# Side-chain changes in a minibinder for adenylyl-sulfate kinase

The starting design is a 63-residue minibinder modelled against a largely helical face of adenylyl-sulfate kinase from Bacteroidota. All structures and binding outcomes here are computed predictions, not measurements.

Target sequence: MIIQLTGMSGAGKTSLSISTKKVLQEKGIKVEVLDADDYRQNVFKELGYTKEDRNDNIRRLAFVANKFSQQGIVAIICAINPYDAIRNELLEKYSEMYTVYVQCDLETLTQRDTKGLYHKAMLPDGHQDKIYNLTGVNDPFEVPQVCHLTIETNKETLHESTQRLAQFIQSKANN

Starting binder: QERKSFDGFDLPVEQYYSFRSAGAIGLRILARYRPPDDDISRAFREALDAGDLDRALELLDRR

Predicted complex (target, then binder):
């Protein structure tokens, strides 16, 4: 089984993934999280933030996730995953893949600013610290037209979101 | 554009090397789930240590 997350930076995807992995592992379910930031930092250093580079990143993670799935390991792809066309391409390619939308509104994300990225993206043009590639501010984020679960992290606790994702995964594993 | 095959994917050269790098990391994680004293699992880990991903992928399907 493959879970492809989608959601803006700071929406809670990483915390949700780690917490869900812990809950499922306590139930004897093998889970691995594929974190896109870790892979960019350590493996995909040549990838930038163009649409092609973001799509290529997701394809690489889905390839690895499929190897885990074939070995009976639930793979969670933890990425912004901002483009709907690539999400749908991968849903067609991999039979046991599900899209989970980790939703948080831009106002809440900007106030939380857990990584300091929203502040930097909103700096004036020409500022030395300004970033130009934050999804949902400088670059597009496409709301998924097809998703199997939506988790609204601005309306739920981490515990509630974890229970919803864990229950979803368990329900698909029993079919 | 120049293309290469990896695990049944026909890929542009840049994607080929990137997929192999991602594959190597993923397969190292999978090695944690294999028995420590099994001959196939030992061969799998040896293939990963040698950087022979095609061999490691082949061994992954054996049980």
């Amino acid at each position: 089984m493959i879970i492809q997350l989608t959601g803006m930076s700071g929406a809670g995807k990483t915390s949700l993934s780690i917490s869900t992995k812990k809950v499922l592992q306590e139930k004897g379910i093998k889970v691995e999280v594929l974190d896109a930031d870790d892979y960019r930092q350590n493996v995909f250093k040549e990838l930038g933030y163009t649409k092609e580079d973001r799509n290529d990143n997701i394809r690489r993670l889905a390839f690895v996730a499929n190897k885990f799935s074939q070995q009976g390991i639930v793979a969670i792809i933890c990425a912004i995953n901002p483009y709907d066309a690539i999400r749908n391409e991968l849903l067609e390619k991999y039979s046991e893949m599900y899209t989970v939308y980790v939703q948080c509104d831009l106002e809440t994300l900007t106030q939380r600013d857990t990584k300091g990225l929203y502040h930097k993206a909103m700096l004036p043009d020409g500022h030395q610290d300004k970033i130009y590639n934050l999804t949902g501010v400088n670059d597009p984020f496409e709301v998924p037209q097809v998703c199997h679960l939506t988790i609204e992290t601005n309306k739920e606790t981490l515990h509630e979101s974890t229970q919803r994702l864990a229950q979803f995964i368990q329900s698909k594993a029993n079919n | 554009q120049e293309r290469k095959s990896f695990d049944g994917f026909d890929l542009p050269v840049e994607q080929y090397y990137s997929f192999r790098s991602a594959g190597a990391i993923g397969l190292r994680i999978l090695a944690r789930y294999r028995p420590p004293d099994d001959d196939i699992s030992r061969a799998f880990r040896e293939a990963l240590d040698a950087g022979d991903l095609d061999r490691a992928l082949e061994l992954l399907d054996r049980r």

The binder's first helix supplies much of the interface. S18 hydrogen-bonds to target E46 and R60, while F19, A22 and I25 rest on target R60, F44 and V43, respectively. Further along, I29, L30 and Y33 cover a patch that includes target E32 and F68. Binder F6, D7 and F9 gather around target F63, with D7 also forming a salt bridge to target K67. From the third helix, L57 and L60 reach target K67 and Q71.

Mutations always refer to the binder. Each variant is compared with the parent sequence, the best design up to that point.

## 1. I29E

Q: Is the I29E variant a gain or a loss for binding, in your view?

A: Seemingly a gain, as predicted. In the first helix, I29 lies against target E32 and F68. Glutamate gives up that packing and puts a negative charge near E32, which would normally be unfavourable. Elsewhere, binder D7 gains a backbone hydrogen bond to target K93, F9 shifts from target F63 to R59 and L90, and S18 loses its bond to target E46. The local contacts do not explain the gain, though these wider adjustments may contribute. I29E is carried forward.

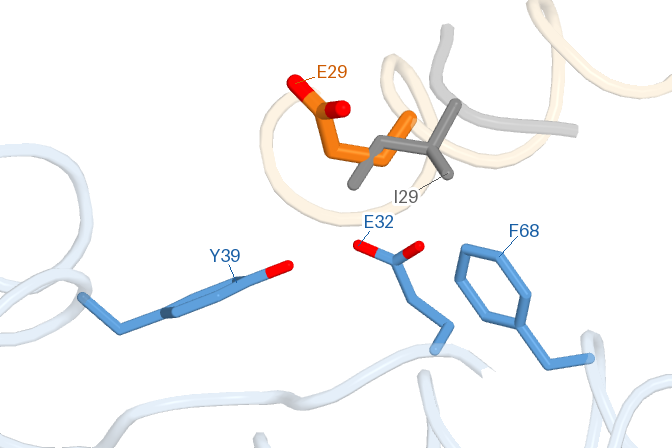
I29E beside target E32, Y39 and F68, with the old side chain in gray, the new one in orange and target residues in blue. Each close-up shows one of several predicted models, with close polar atoms joined by dashes; the description keeps to bonds found in a majority of the models.

## 2. S18L and G26A

Q: How would you describe the impact of S18L with G26A on binding?

A: Strongly negative, the prediction suggests. In the parent sequence, S18 hydrogen-bonds to target R60 and G26 grazes target Y39, V64 and F68. The variant has no reliable placement on the target. Leucine removes a hydroxyl, and alanine adds a methyl where room may be scarce, so either could be responsible. Neither is kept.

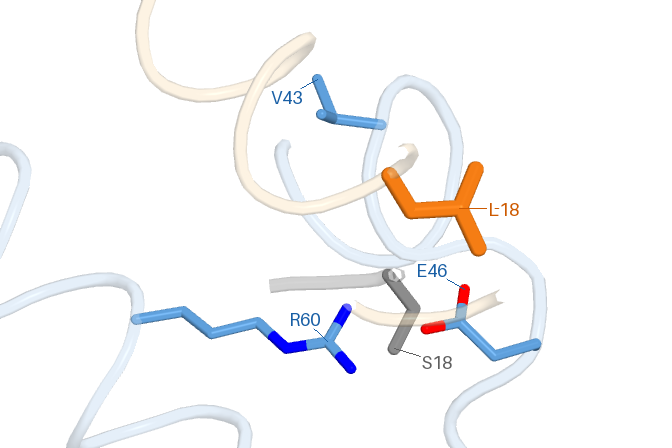
S18L with target V43, E46 and R60.

## 3. L57P and L60F

Q: Does L57P with L60F favour binding or disfavour it?

A: It is predicted to disfavour it heavily. Both third-helix leucines lean on target K67, with L57 also meeting target F63 and L60 meeting Q71. After mutation, the binding arrangement is uncertain. Proline tends to disrupt helices and phenylalanine needs more space, but their effects cannot be separated here. The parent sequence stands.

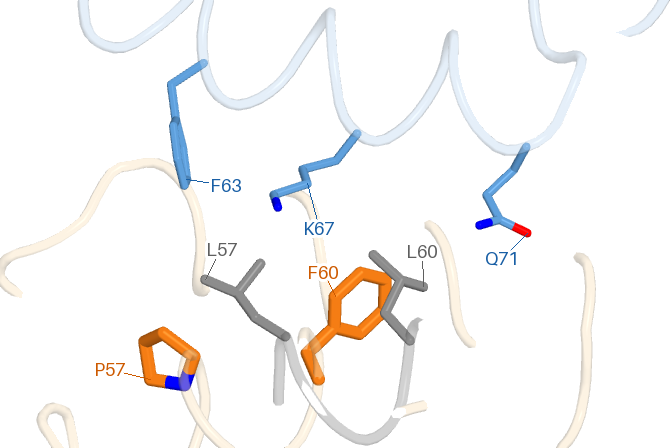
L57P and L60F near target F63, K67 and Q71.

## 4. L53Y

Q: Would you call L53Y a gain or a loss for binding?

A: Seemingly a large loss, as modelled. L53, in the third helix, makes no consistent contact with the target, yet tyrosine here leaves no dependable complex. Interface contacts do not explain this; the leucine may support the binder's own fold. L53 stays.

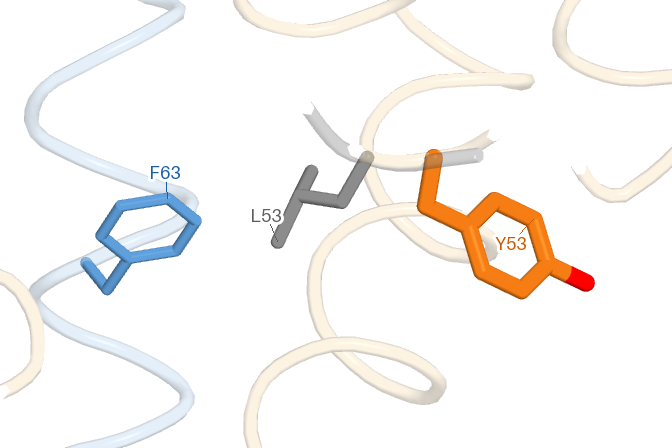
L53Y shown with target F63.

## 5. F19L

Q: What impact does F19L have on binding?

A: A sharply negative one is expected. F19 extends from the first helix onto target R59, R60 and F63, whereas the leucine variant cannot be placed with confidence. An aromatic ring can lie against both arginines and other rings, and the smaller leucine probably cannot reproduce that fit, despite being hydrophobic. F19 is retained.

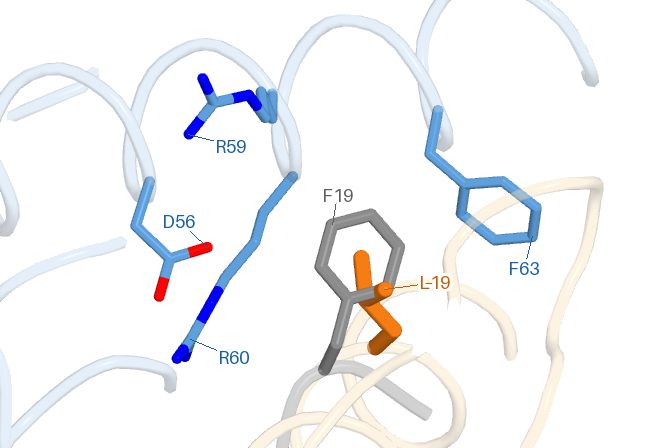
F19L among target D56, R59, R60 and F63.

## 6. L53K

Q: Does L53K favour binding or disfavour it?

A: It strongly disfavours predicted binding. As with tyrosine, replacing a leucine that has no regular target partner leaves the binder without a convincing position. That both an aromatic and a charged replacement fare so poorly suggests a role for L53 in internal packing. The mutation is dropped.

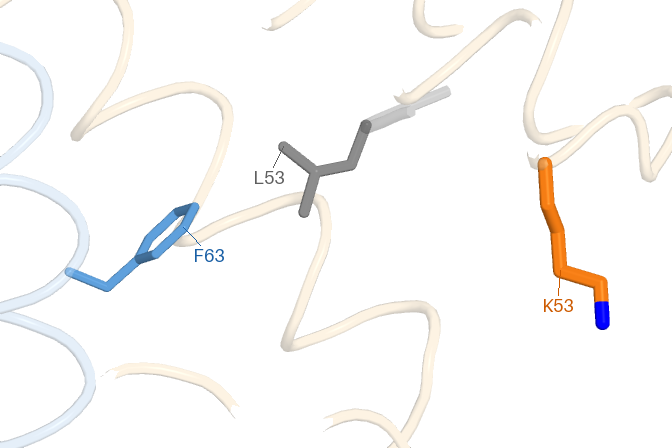
L53K laid onto the parent's pose, with target F63.

## 7. D7Y and A22R

Q: In your view, is D7Y with A22R a gain or a loss for binding?

A: A large computed loss. Loop residue D7 touches target F63, pairs with K67 and makes a backbone hydrogen bond to K93, while A22 sits against target F44. No trustworthy complex emerges for the variant. Tyrosine removes a charge pair and arginine may crowd a hydrophobic spot, but neither is tested alone. Both are set aside.

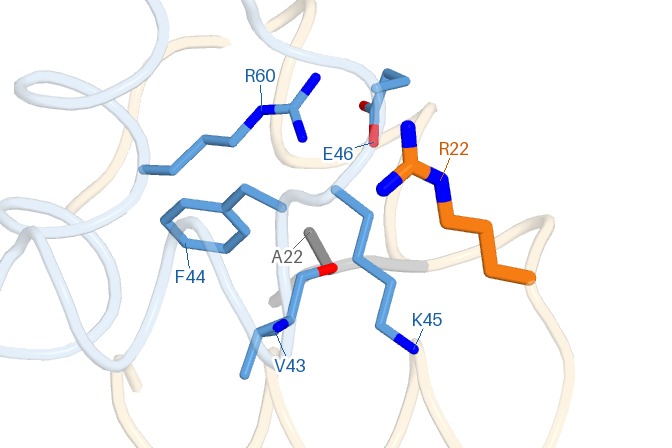
A22R laid onto the parent's pose, near target V43, F44, E46 and R60.

## 8. D7H

Q: How would you describe the effect of D7H on binding?

A: Negative, according to the prediction. Histidine preserves the contact with target F63 and the backbone bond to K93, but loses the salt bridge to K67. Binder S18 also loses its bond to target R60. A mostly neutral histidine is a poorer partner for lysine, which plausibly contributes to the decline. D7H is not kept.

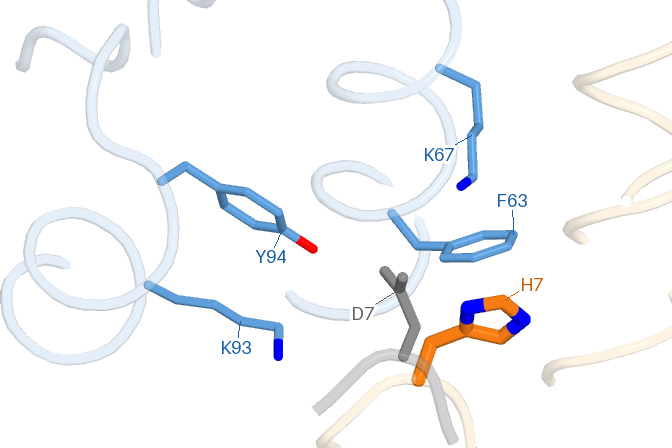
D7H with target F63, K67, K93 and Y94.

## 9. F9L and L57W

Q: Does F9L with L57W favour binding or disfavour it?

A: It greatly disfavours it, as modelled. F9, on the second strand, contacts target R59, L90 and K93, and L57 lies against target F63 and K67. With one side chain shrunk and the other enlarged, the binder's position becomes unclear. Lost packing, crowding or both could be the cause. The parent sequence is unchanged.

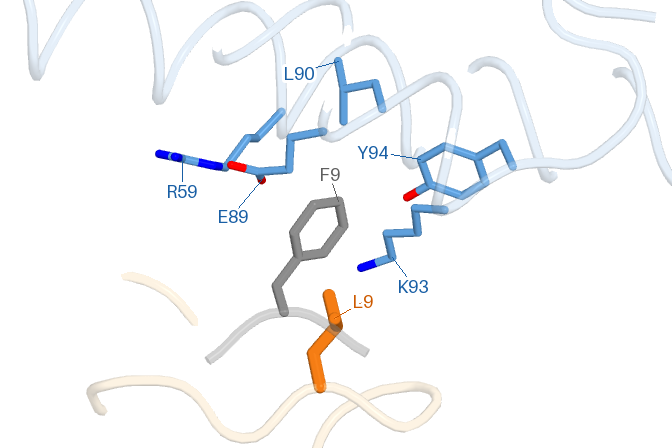
F9L near target R59, L90 and K93.

## 10. D7E

Q: Would you kindly say whether D7E is a gain or a loss for binding?

A: Seemingly a gain, going by the prediction. Glutamate keeps aspartate's packing against target F63, its salt bridge to K67 and its backbone bond to K93. Binder L27 now reaches target F63, while L60 leaves target Q71. The longer side chain may let the binder settle differently with the charge pair intact, though the contacts offer no clear explanation. D7E joins I29E in the parent sequence.

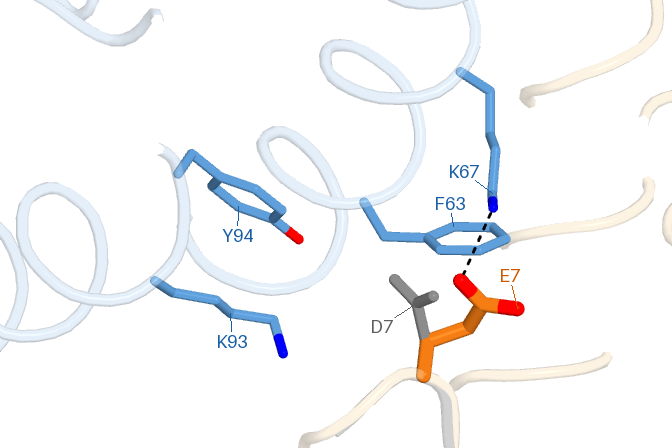
D7E with target F63, K67, K93 and Y94.

## 11. G23V and R34L

Q: How would you describe the impact of G23V with R34L on binding?

A: Positive, the modelling suggests. In the first helix, G23 only skims target F63 and V64, whereas valine packs against F63. In the following loop, R34 hydrogen-bonds to target Q71, which leucine hardly reaches. Added hydrophobic packing is a plausible benefit, but neither mutation can take the credit alone.

Elsewhere, binder F9 regains target F63 as F6 loses it, and binder E14 meets the similarly charged target E46. Binder E7 loses its salt bridge to target K67 and its backbone bond to K93, so these appear dispensable in this setting. Both mutations are carried forward.

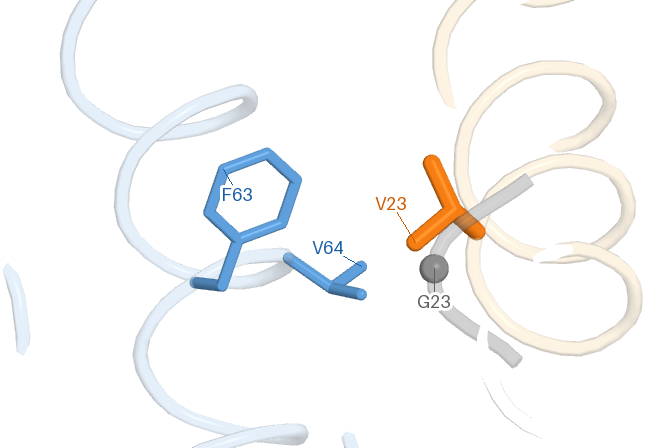
G23V beside target F63 and V64.

## 12. Y33K

Q: Does Y33K favour binding or disfavour it?

A: Neither, it seems from the prediction. At the end of the first helix, Y33 lies against target K30, E32, F68 and I73, and hydrogen-bonds to E32 and the V31 backbone. Lysine keeps much of that packing and a backbone bond to target K30. It trades tyrosine's other hydrogen bonds for a salt bridge to target E32, while approaching the positive K21. These changes may cancel out. Y33 stays.

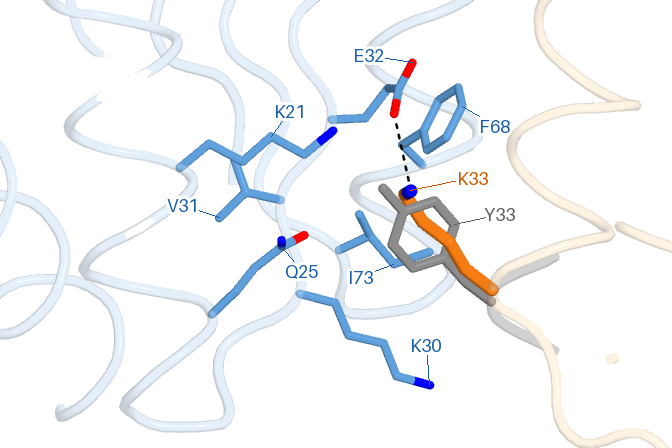
Y33K among target K21, K30, V31, E32, F68 and I73.

## 13. S18A

Q: Is the S18A variant a gain or a loss for binding?

A: Seemingly neither; a predicted wash. In the current parent sequence, S18 hydrogen-bonds to target E46 and R60. Alanine merely brushes target V43 and E46, and binder Q15 loses its packing against target R60. The serine's bonds therefore appear to add little, perhaps because water can satisfy the same partners. S18 is retained.

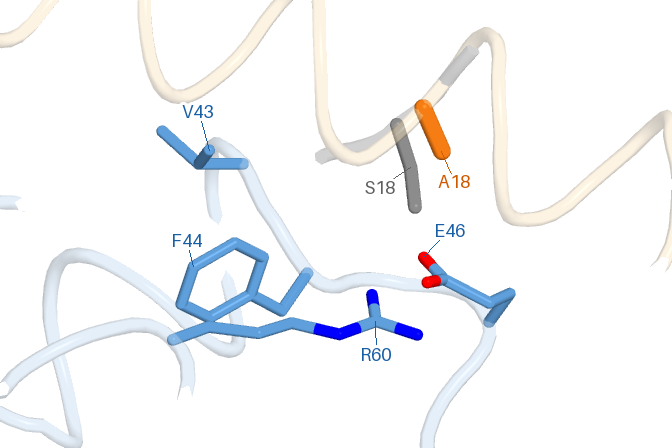
S18A with target V43, F44, E46 and R60.

## 14. S18W and V23H

Q: What is the impact of S18W with V23H on binding?

A: Severely negative, as computed. The parent sequence has S18 bonded to target E46 and R60, and V23 against target F63; the variant finds no credible binding position. Tryptophan may be too large, which would fit the alanine and leucine results at position 18. However, both bulky replacements come with a second mutation, and here the polar histidine could itself disturb packing. Neither is kept.

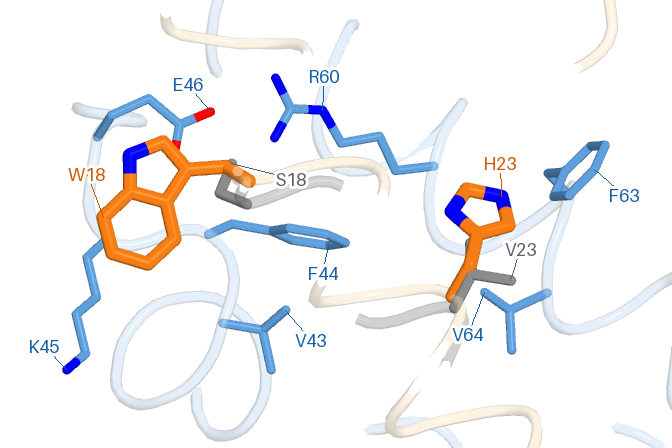
S18W and V23H near target E46, R60, F63 and V64.

## 15. D61E

Q: Does D61E favour binding or disfavour it?

A: Neither, as modelled. D61, in the third helix, forms a salt bridge with target K67, and glutamate does the same. The flexible lysine can probably accommodate either length. The parent sequence keeps D61.

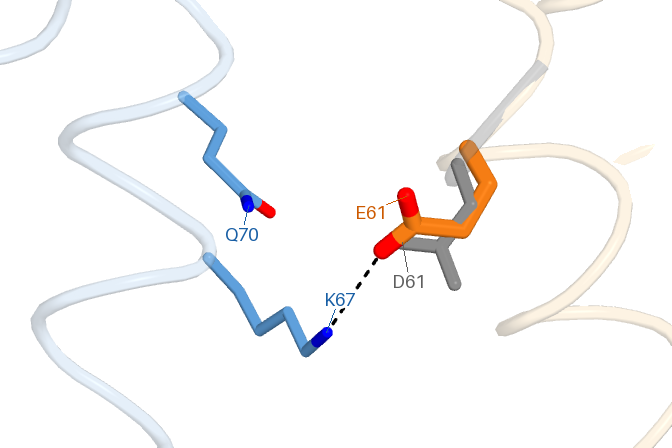
D61E beside target K67 and Q70.

## 16. D61Q

Q: Would you judge D61Q a gain or a loss for binding?

A: Seemingly neither, with predicted binding about level. Neutral glutamine replaces the salt bridge to target K67 with a glancing contact, and binder Q15 no longer packs against target R60. Together with D61E, this suggests that the charge pair contributes little. D61Q is not adopted.

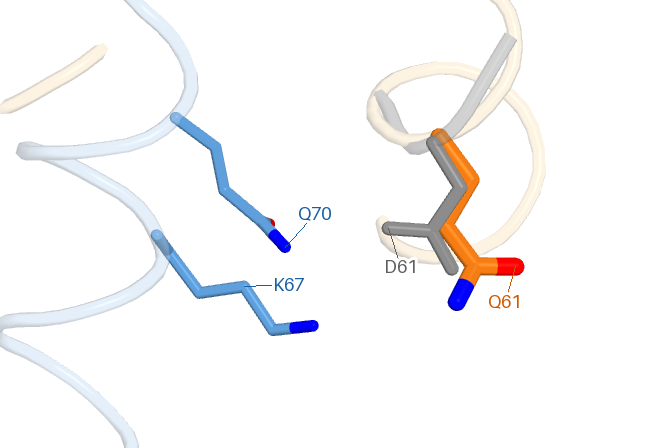
D61Q beside target K67 and Q70.

## The resulting design and what the target wants

The best design overall carries D7E, G23V, I29E and R34L. Its predicted binding is far better than that of the start, and its interface is modelled with confidence.

Final binder: QERKSFEGFDLPVEQYYSFRSAVAIGLRELARYLPPDDDISRAFREALDAGDLDRALELLDRR

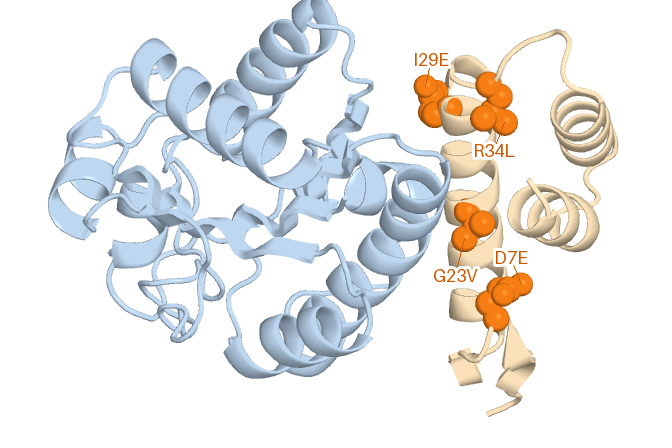
The whole final complex, with the target in pale blue, the binder in pale orange and side chains that differ from the start as orange spheres.

The predictions favour hydrophobic coverage of the target helix bearing R60, F63, K67 and F68. The clearest single case is an aromatic ring at binder position 19, where leucine does not suffice. In the final design, binder E7, F9, F19, V23 and L57 surround target F63, while binder L27, L30, L57 and L60 lie along target K67. Valine at 23 and leucine at 34 are supported only as a pair.

Among the binder's polar positions, the predictions prefer glutamate to aspartate at 7, and aspartate to histidine, although the final design lacks that salt bridge. They also prefer glutamate to isoleucine at 29, for reasons the contacts leave open. Other sites are tolerant: serine or alanine at 18, tyrosine or lysine at 33, and aspartate, glutamate or glutamine at 61. A visible hydrogen bond or salt bridge is thus not always an important one.

The predictions argue against replacing binder L53 with tyrosine or lysine, even though it has no steady partner on the target. On the weaker evidence of paired mutations, they also discourage added bulk at 18, 22 and 26, tyrosine at 7, leucine at 9, histidine at 23, and proline or large aromatics in place of the third helix's interface leucines.